Target, a HypC/HybG/HupF family hydrogenase formation chaperone from Hadesarchaea archaeon: MCWGVPAKIVKVEGLYAHVDFGGVKKQVLVGVEDIREGEIAVVHAGLIIGKIDEKSLAENLEFYREVIAANFMAEGLSSEEARKRAEEEIKKILQK
Binder, the 64-residue starting design: SKEEIVAEFIREIKEKGPKTDEELTEAVMETIEELPIDPDDKELRRAFIAAIKRFFIELELANQ

Backbone model:
């Protein structure tokens, strides 16, 4: 399974869903069955390839922090800003 | 005919010829909106999910 960026599922509409990437809502394709609002999707490109629960996210924080930071760096943020935004994003995802 | 809708979806994606993950995502979203898909049809939805996943797998293998 490819690596993906965790994002909170905001709404599910059949073959696509709306997810929250660091405060930006985006429309993505559904690639797994049985997703629900409030779950944490793992998104590769524009496709949900899996989901994780809060326990798995919390147990693997360093890994997911790096993935989220890398995603922000790809958008143009410096390494320092990307890491700060990644920590903020993880707090939002875990806070409900 | 559900089989014909899925076959038409597959044909349309191949015709658009996406070469990156981003292009494939856009092609799928455009094509889904063009087809008469019943969002409440669980079997049809499952078939589309399977086809979409297959396209991503095949694209990544081709780019290897």

The binder met the target mainly through its second and third helices. In helix 2, Asp21 lay against the target's Ala45, Thr25 and Val28 against Leu29, Met29 against Gln27, Val28 and Leu29, and Ile32 against Leu15. In the loop that follows, Ile37 also touched Leu15. In helix 3, Arg45 covered Gly14 and Leu15, Arg46 formed a salt bridge with Glu33, Phe48 rested on Leu15, Ile49 on Val30 and Gly31, Lys53 on Gly31 and Phe56 on Leu47, while Glu60 hydrogen-bonded to His44. The site was thus largely nonpolar, with one acidic residue, one histidine and several glycines around it. The structures described here, and the judgments of which design binds better, were all computed from predicted complexes; nothing was measured.

The first mutant, T25L, changed a helix 2 residue that lay against the target's Leu29. Leucine is larger than threonine, more nonpolar, and lacks the hydroxyl. The mutant was a poorer predicted binder than the starting design, which remained the best design so far. Its predicted complex was too uncertain to show where Leu25 went. Either the added bulk or the lost hydroxyl may have mattered, and the contacts cannot say which.

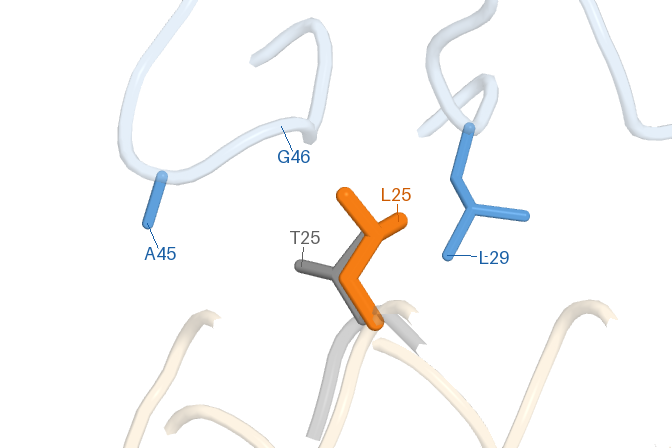
Close-up of T25L near the target's Leu29, Ala45 and Gly46, with the old side chain in gray, the new one in orange and the target's residues in blue. Only one of the repeated predictions is pictured each time, with dashes for its possible hydrogen bonds; the text follows the consensus of the predictions, so the two can differ.

The next mutant, F56Y + E60I, altered two helix 3 residues. Phe56 rested on the target's Leu47, and Glu60 hydrogen-bonded to His44. Tyrosine keeps the aromatic ring and adds a hydroxyl; isoleucine replaces a charged side chain with a nonpolar one. Predicted affinity was lower, and the starting design was kept. Neither new residue could be placed reliably. Isoleucine cannot form a side-chain hydrogen bond to His44, which may have contributed, but the pair leaves the two effects unseparated.

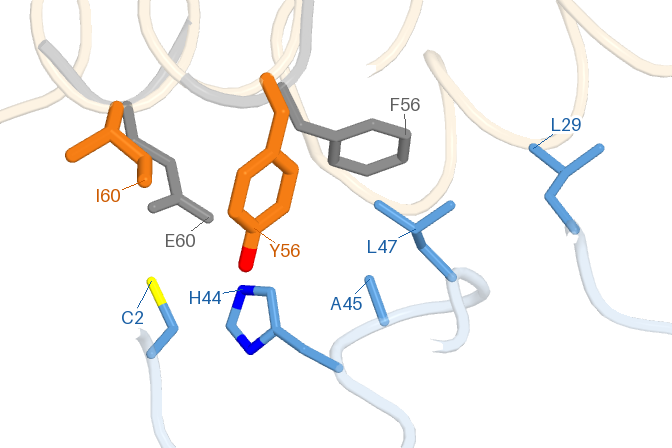
F56Y and E60I, laid onto the earlier design's pose, near the target's Cys2, Leu29, His44, Ala45 and Leu47.

T25M + M29K returned to helix 2. Thr25 touched the target's Leu29, and Met29 spanned Gln27, Val28 and Leu29. The pair put a methionine at one position and took one away at the other, leaving a positive charge there. This mutant came out behind the starting design in the prediction, and neither substitution was carried forward. No trustworthy contacts could be read for either residue. A charged lysine beside Val28 and Leu29 is a plausible cause, though Met25 may share the blame.

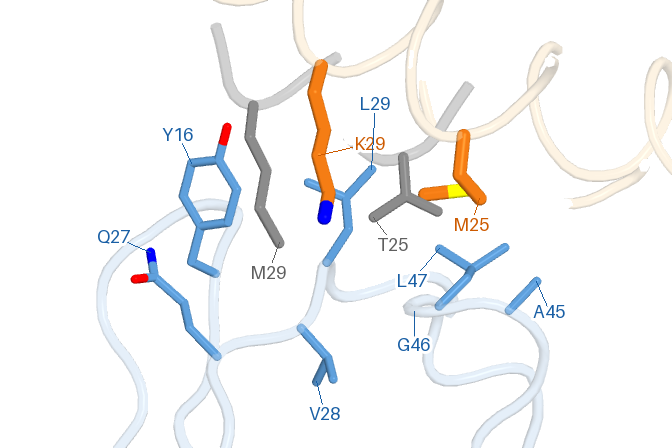
T25M and M29K beside the target's Tyr16, Gln27, Val28, Leu29 and neighboring residues.

In R46K + F48H, the first substitution kept the positive charge that faced the target's Glu33 in a salt bridge. The second replaced the phenylalanine resting on Leu15 with a smaller, more polar ring. The mutant scored far below the starting design in the prediction, so that design stood. The new side chains had no dependable placement. Because lysine could in principle still pair with Glu33, the polar histidine against Leu15 is a reasonable suspect, but the pair does not prove it.

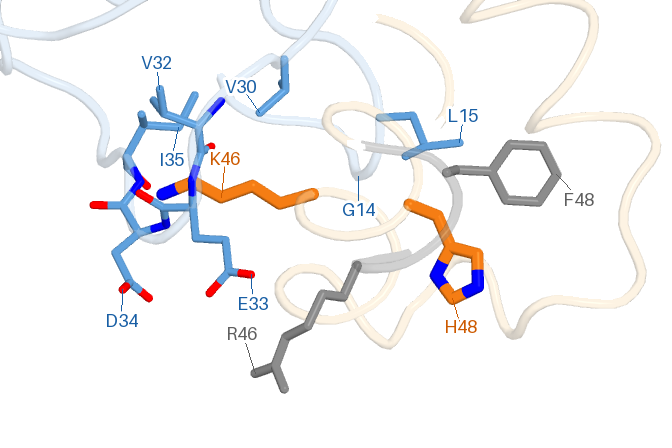
R46K and F48H, laid onto the earlier design's pose, near the target's Leu15, Val30, Glu33 and adjacent residues.

M29Q tested position 29 alone. Glutamine is close to methionine in length but ends in a polar amide, here facing the target's Gln27, Val28 and Leu29. It was a poorer predicted binder, and Met29 stayed. The model gave no reliable contacts for Gln29. The likely reason is polarity: an amide gains little beside valine and leucine.

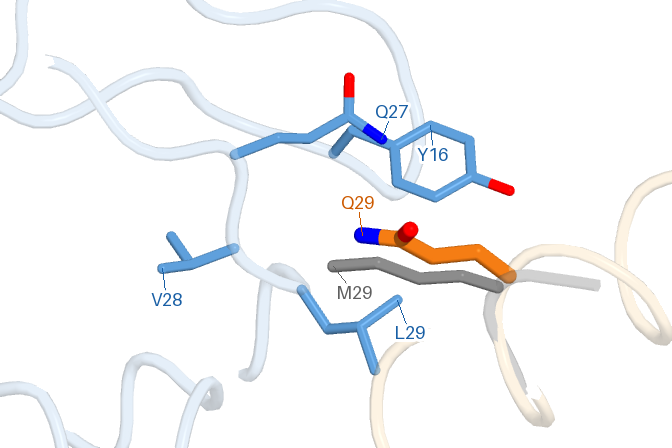
M29Q beside the target's Tyr16, Gln27, Val28 and Leu29.

T25A + F48G cut back two side chains at once, the threonine against the target's Leu29 and the phenylalanine against Leu15. Alanine keeps only a methyl group, and glycine has no side chain at all. Predicted affinity was much lower, and the starting design remained the reference. Neither position could be located with confidence. Lost nonpolar surface probably counted, and glycine also tends to loosen a helix, but the two changes were not tested apart.

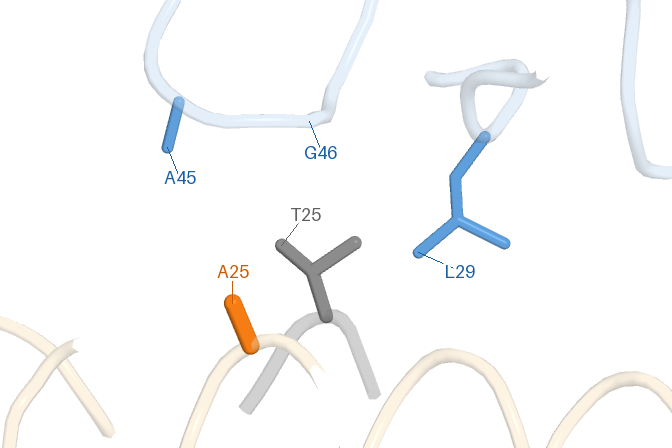
T25A, laid onto the earlier design's pose, near the target's Leu29, Ala45 and Gly46.

R45V shortened a long, charged helix 3 side chain that had covered the target's Gly14 and Leu15. Valine is nonpolar, which might seem to suit Leu15, but it reaches less far. The mutant came out behind in the prediction, and Arg45 was retained. Val45 had no clear modeled position. Its shorter reach and missing charge are the probable reasons.

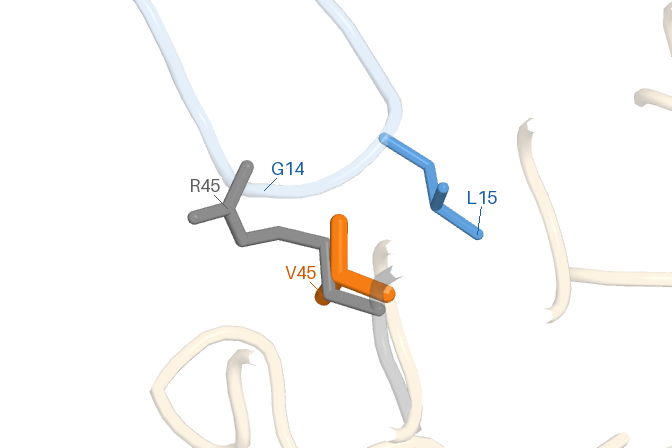
R45V beside the target's Gly14 and Leu15.

E60S removed the glutamate that hydrogen-bonded to the target's His44 and put a small, uncharged hydroxyl in its place. This time the prediction showed essentially no difference. Without a gain, the substitution was not adopted, and the starting design was still the best design so far. Ser60 lost the link to His44 and made only a marginal approach to Cys2. The inference is that this hydrogen bond contributed little to the predicted affinity.

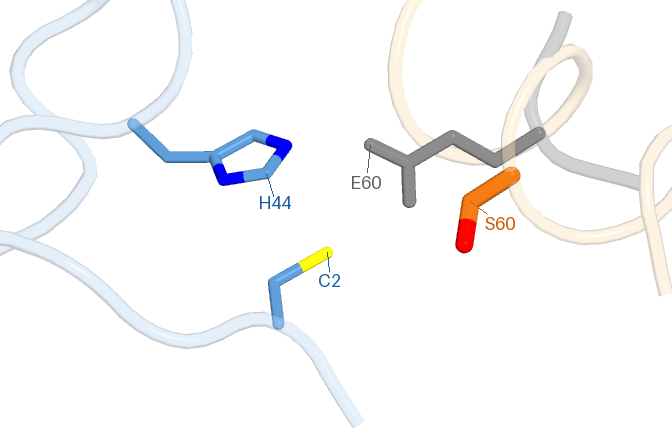
E60S near the target's Cys2 and His44.

D21K + R46Y changed charge in both helices. Asp21 had touched the target's Ala45, and Arg46 had held the salt bridge with Glu33. Lysine reverses the charge at the first position; tyrosine removes it at the second. The mutant was a poorer predicted binder, and both original residues were kept. Neither replacement settled into a reliable pose. Losing the positive partner of Glu33 would be expected to hurt, but the share due to Lys21 is unknown.

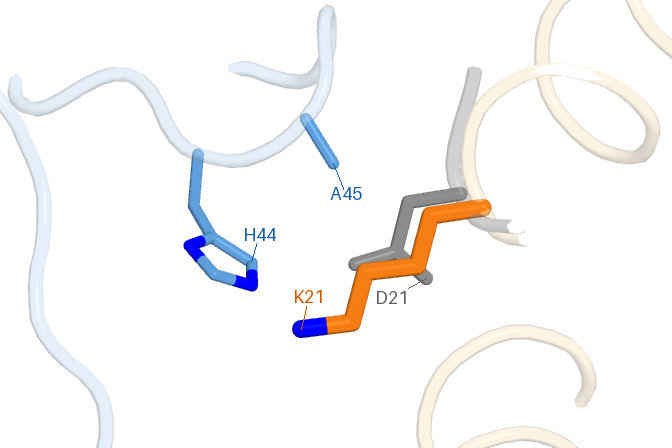
D21K near the target's His44 and Ala45.

F55L altered a helix 3 residue with no steady contact to the target, exchanging an aromatic ring for a smaller nonpolar side chain. The mutant scored above the starting design in the prediction and became the best design so far; Leu55 was carried into every mutant that follows. Leu55 itself still made no steady contact. Elsewhere, Ile49 now reached the target's Glu33, while Met29 no longer lay against Gln27. These small shifts do not explain the gain, which may have come from within the binder.

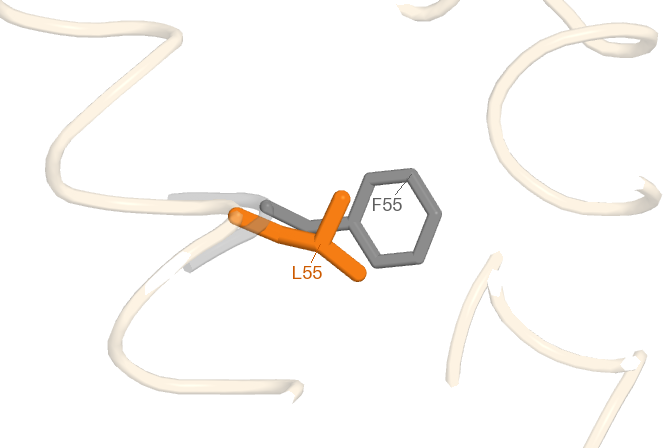
F55L in helix 3, where no target residue is close enough to be drawn.

E22Y + R45L was built on that design. Glu22 had only a fringe contact with the target's Ala45, whereas Arg45 lay against Gly14 and its side chain hydrogen-bonded to that residue's backbone. Tyrosine brought a large ring, and leucine a nonpolar chain that cannot hydrogen-bond. Predicted affinity was far lower, and the design with Leu55 stood. Neither new residue was placed convincingly. Loss of the arginine's hydrogen bond is a likely factor, in keeping with R45V, though Tyr22 may have added to the harm.

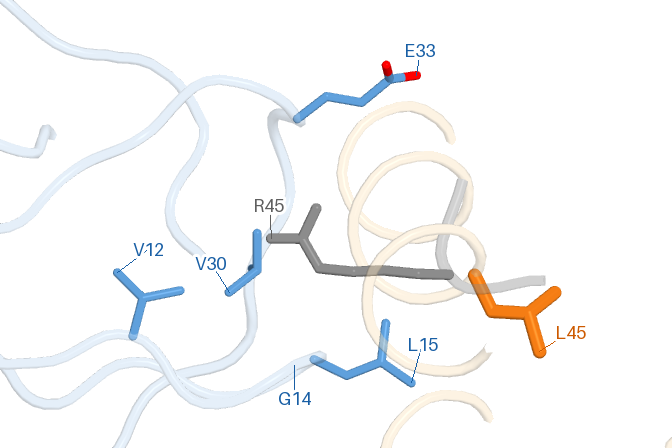
R45L, laid onto the earlier design's pose, near the target's Val12, Gly14, Leu15, Val30 and Glu33.

M29K, seen before only in a pair, was now made alone. In the best design so far, Met29 touched the target's Tyr16, Val28 and Leu29, and its backbone hydrogen-bonded to Tyr16. The mutant came out behind in the prediction, so Met29 remained. Here the contacts could be read: Lys29 still lay against Tyr16 and Leu29, but the contact with Val28 and the backbone hydrogen bond were gone, and Lys53 had left Gly31. A charged group in a mostly nonpolar patch probably accounts for part of the loss.

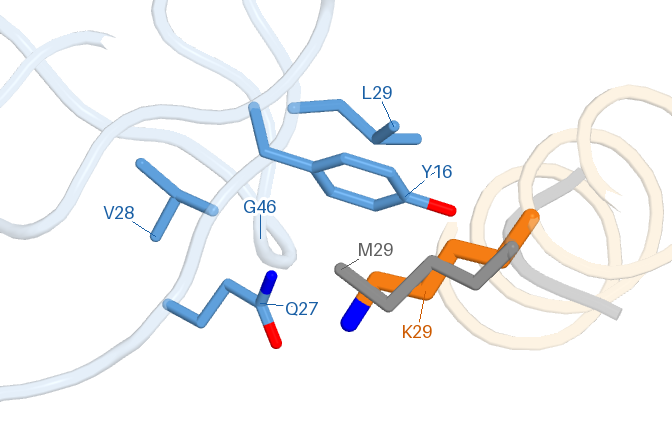
M29K beside the target's Tyr16, Gln27, Val28, Leu29 and Gly46.

E60W placed the largest natural side chain where Glu60 hydrogen-bonded to the target's His44. It was a poorer predicted binder, and Glu60 was kept. Trp60 gave up His44 and rested on Met1 instead. Since E60S had also lost the hydrogen bond at no clear cost, though in the starting design, the bulk of tryptophan is the likelier problem.

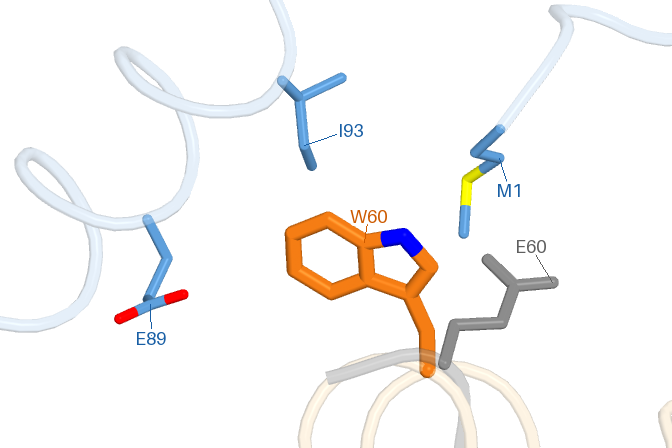
E60W, with the old binder laid onto the new pose, near the target's Met1, Glu89 and Ile93.

M29Y put an aromatic ring with a hydroxyl where methionine touched the target's Tyr16, Val28 and Leu29. The mutant scored far below the best design so far in the prediction, and the methionine stayed once more. No dependable pose emerged for Tyr29. The broad, rigid ring may simply fit poorly where a slender, flexible chain had been.

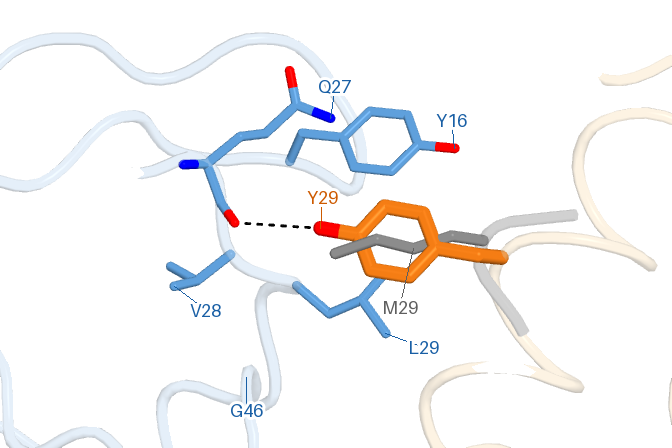
M29Y beside the target's Tyr16, Gln27, Val28, Leu29 and Gly46.

F48L + K53R changed two helix 3 contacts. Phe48 rested on the target's Leu15 and Lys53 on Gly31. Leucine is smaller but still nonpolar; arginine keeps the positive charge and offers more ways to hydrogen-bond. Predicted affinity was higher, and both substitutions were carried forward in the new best design so far. Leu48 kept its contact with Leu15, while the side chain of Arg53 added a hydrogen bond to the backbone of Gly31. Ile49 gained Leu15, and Glu22 replaced Asp21 against Ala45. The new hydrogen bond is a plausible source of the gain, but Leu48 cannot be ruled out.

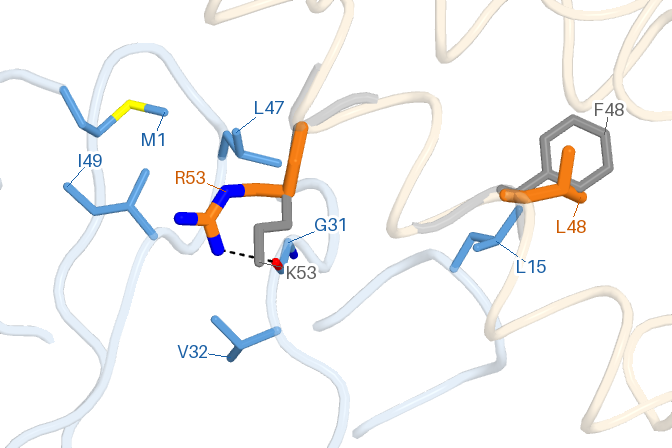
F48L and K53R near the target's Leu15, Gly31, Leu47 and surrounding residues.

F56H replaced the phenylalanine that touched the target's Met1 and Leu47 with a smaller ring able to hydrogen-bond. The mutant came out ahead in the prediction and took over as the best design so far. His56 left Met1 but stayed against Leu47, and its side chain hydrogen-bonded to the backbone of Ala45. Around it, Phe9 gained Leu15, and Asp21 regained Ala45 and exchanged a hydrogen bond to His44 for one to the backbone of Gly46. Glu22 lost its contact with Ala45, and Thr25 its hydrogen bond to that residue's backbone. A ring that combines nonpolar contact with hydrogen bonding probably suits this edge of the site.

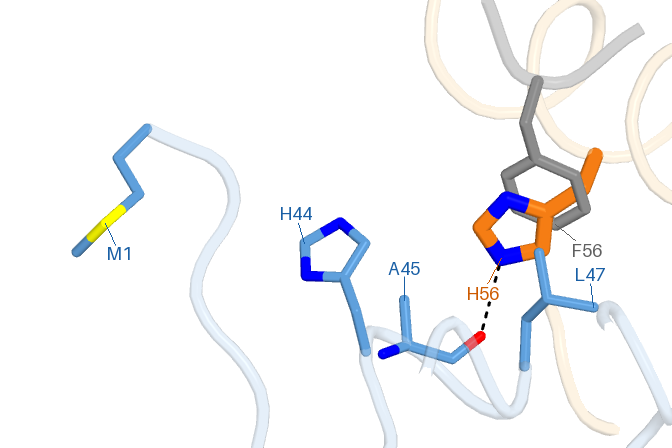
F56H near the target's Met1, His44, Ala45 and Leu47.

The F56H mutant was the overall best. It carried F48L, K53R, F55L and F56H, and its predicted affinity was far higher than that of the starting design.

Final design: SKEEIVAEFIREIKEKGPKTDEELTEAVMETIEELPIDPDDKELRRALIAAIRRLHIELELANQ

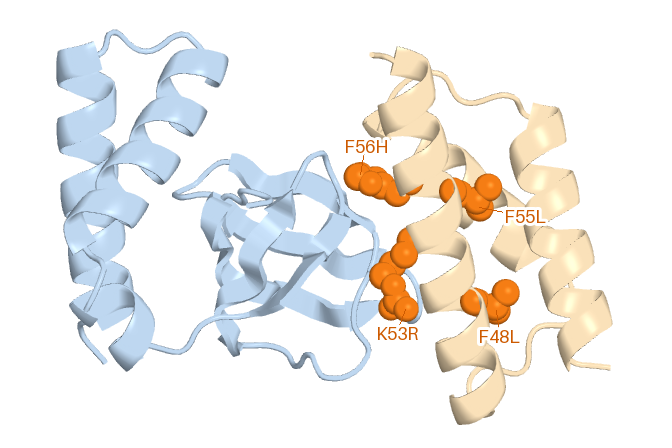
The whole final complex, with the target in pale blue, the binder in pale orange and the side chains that differ from the start as orange spheres.

The predictions favor a binder that sets nonpolar side chains on the target's Leu15, Leu29 and Leu47 and surrounds them with hydrogen bonds and one salt bridge. Position 29 gives the clearest lesson: it wants a slender, nonpolar methionine, since glutamine, lysine and tyrosine each lowered predicted affinity when tried alone. Position 25 favors threonine over leucine; alanine and methionine also fared worse there, but only in pairs. Position 45 favors a long arginine that can reach the backbone of Gly14, and valine alone was poorer.

Other preferences carry more doubt. Arg46 is best kept opposite Glu33, although its replacements were never tested singly. Position 48 seems to want a nonpolar side chain against Leu15: leucine appeared in an improved pair, histidine and glycine in much poorer ones. Arginine at 53 can hydrogen-bond to the backbone of Gly31, but its benefit was not separated from that of Leu48. Histidine at 56 improved the prediction by itself, joining contact with Leu47 to a hydrogen bond with the backbone of Ala45. At 60, glutamate's link to His44 looks dispensable, since serine did about as well, but bulky tryptophan is best avoided. Leucine at 55 shows that a residue away from the target can matter too, for reasons the contacts do not reveal.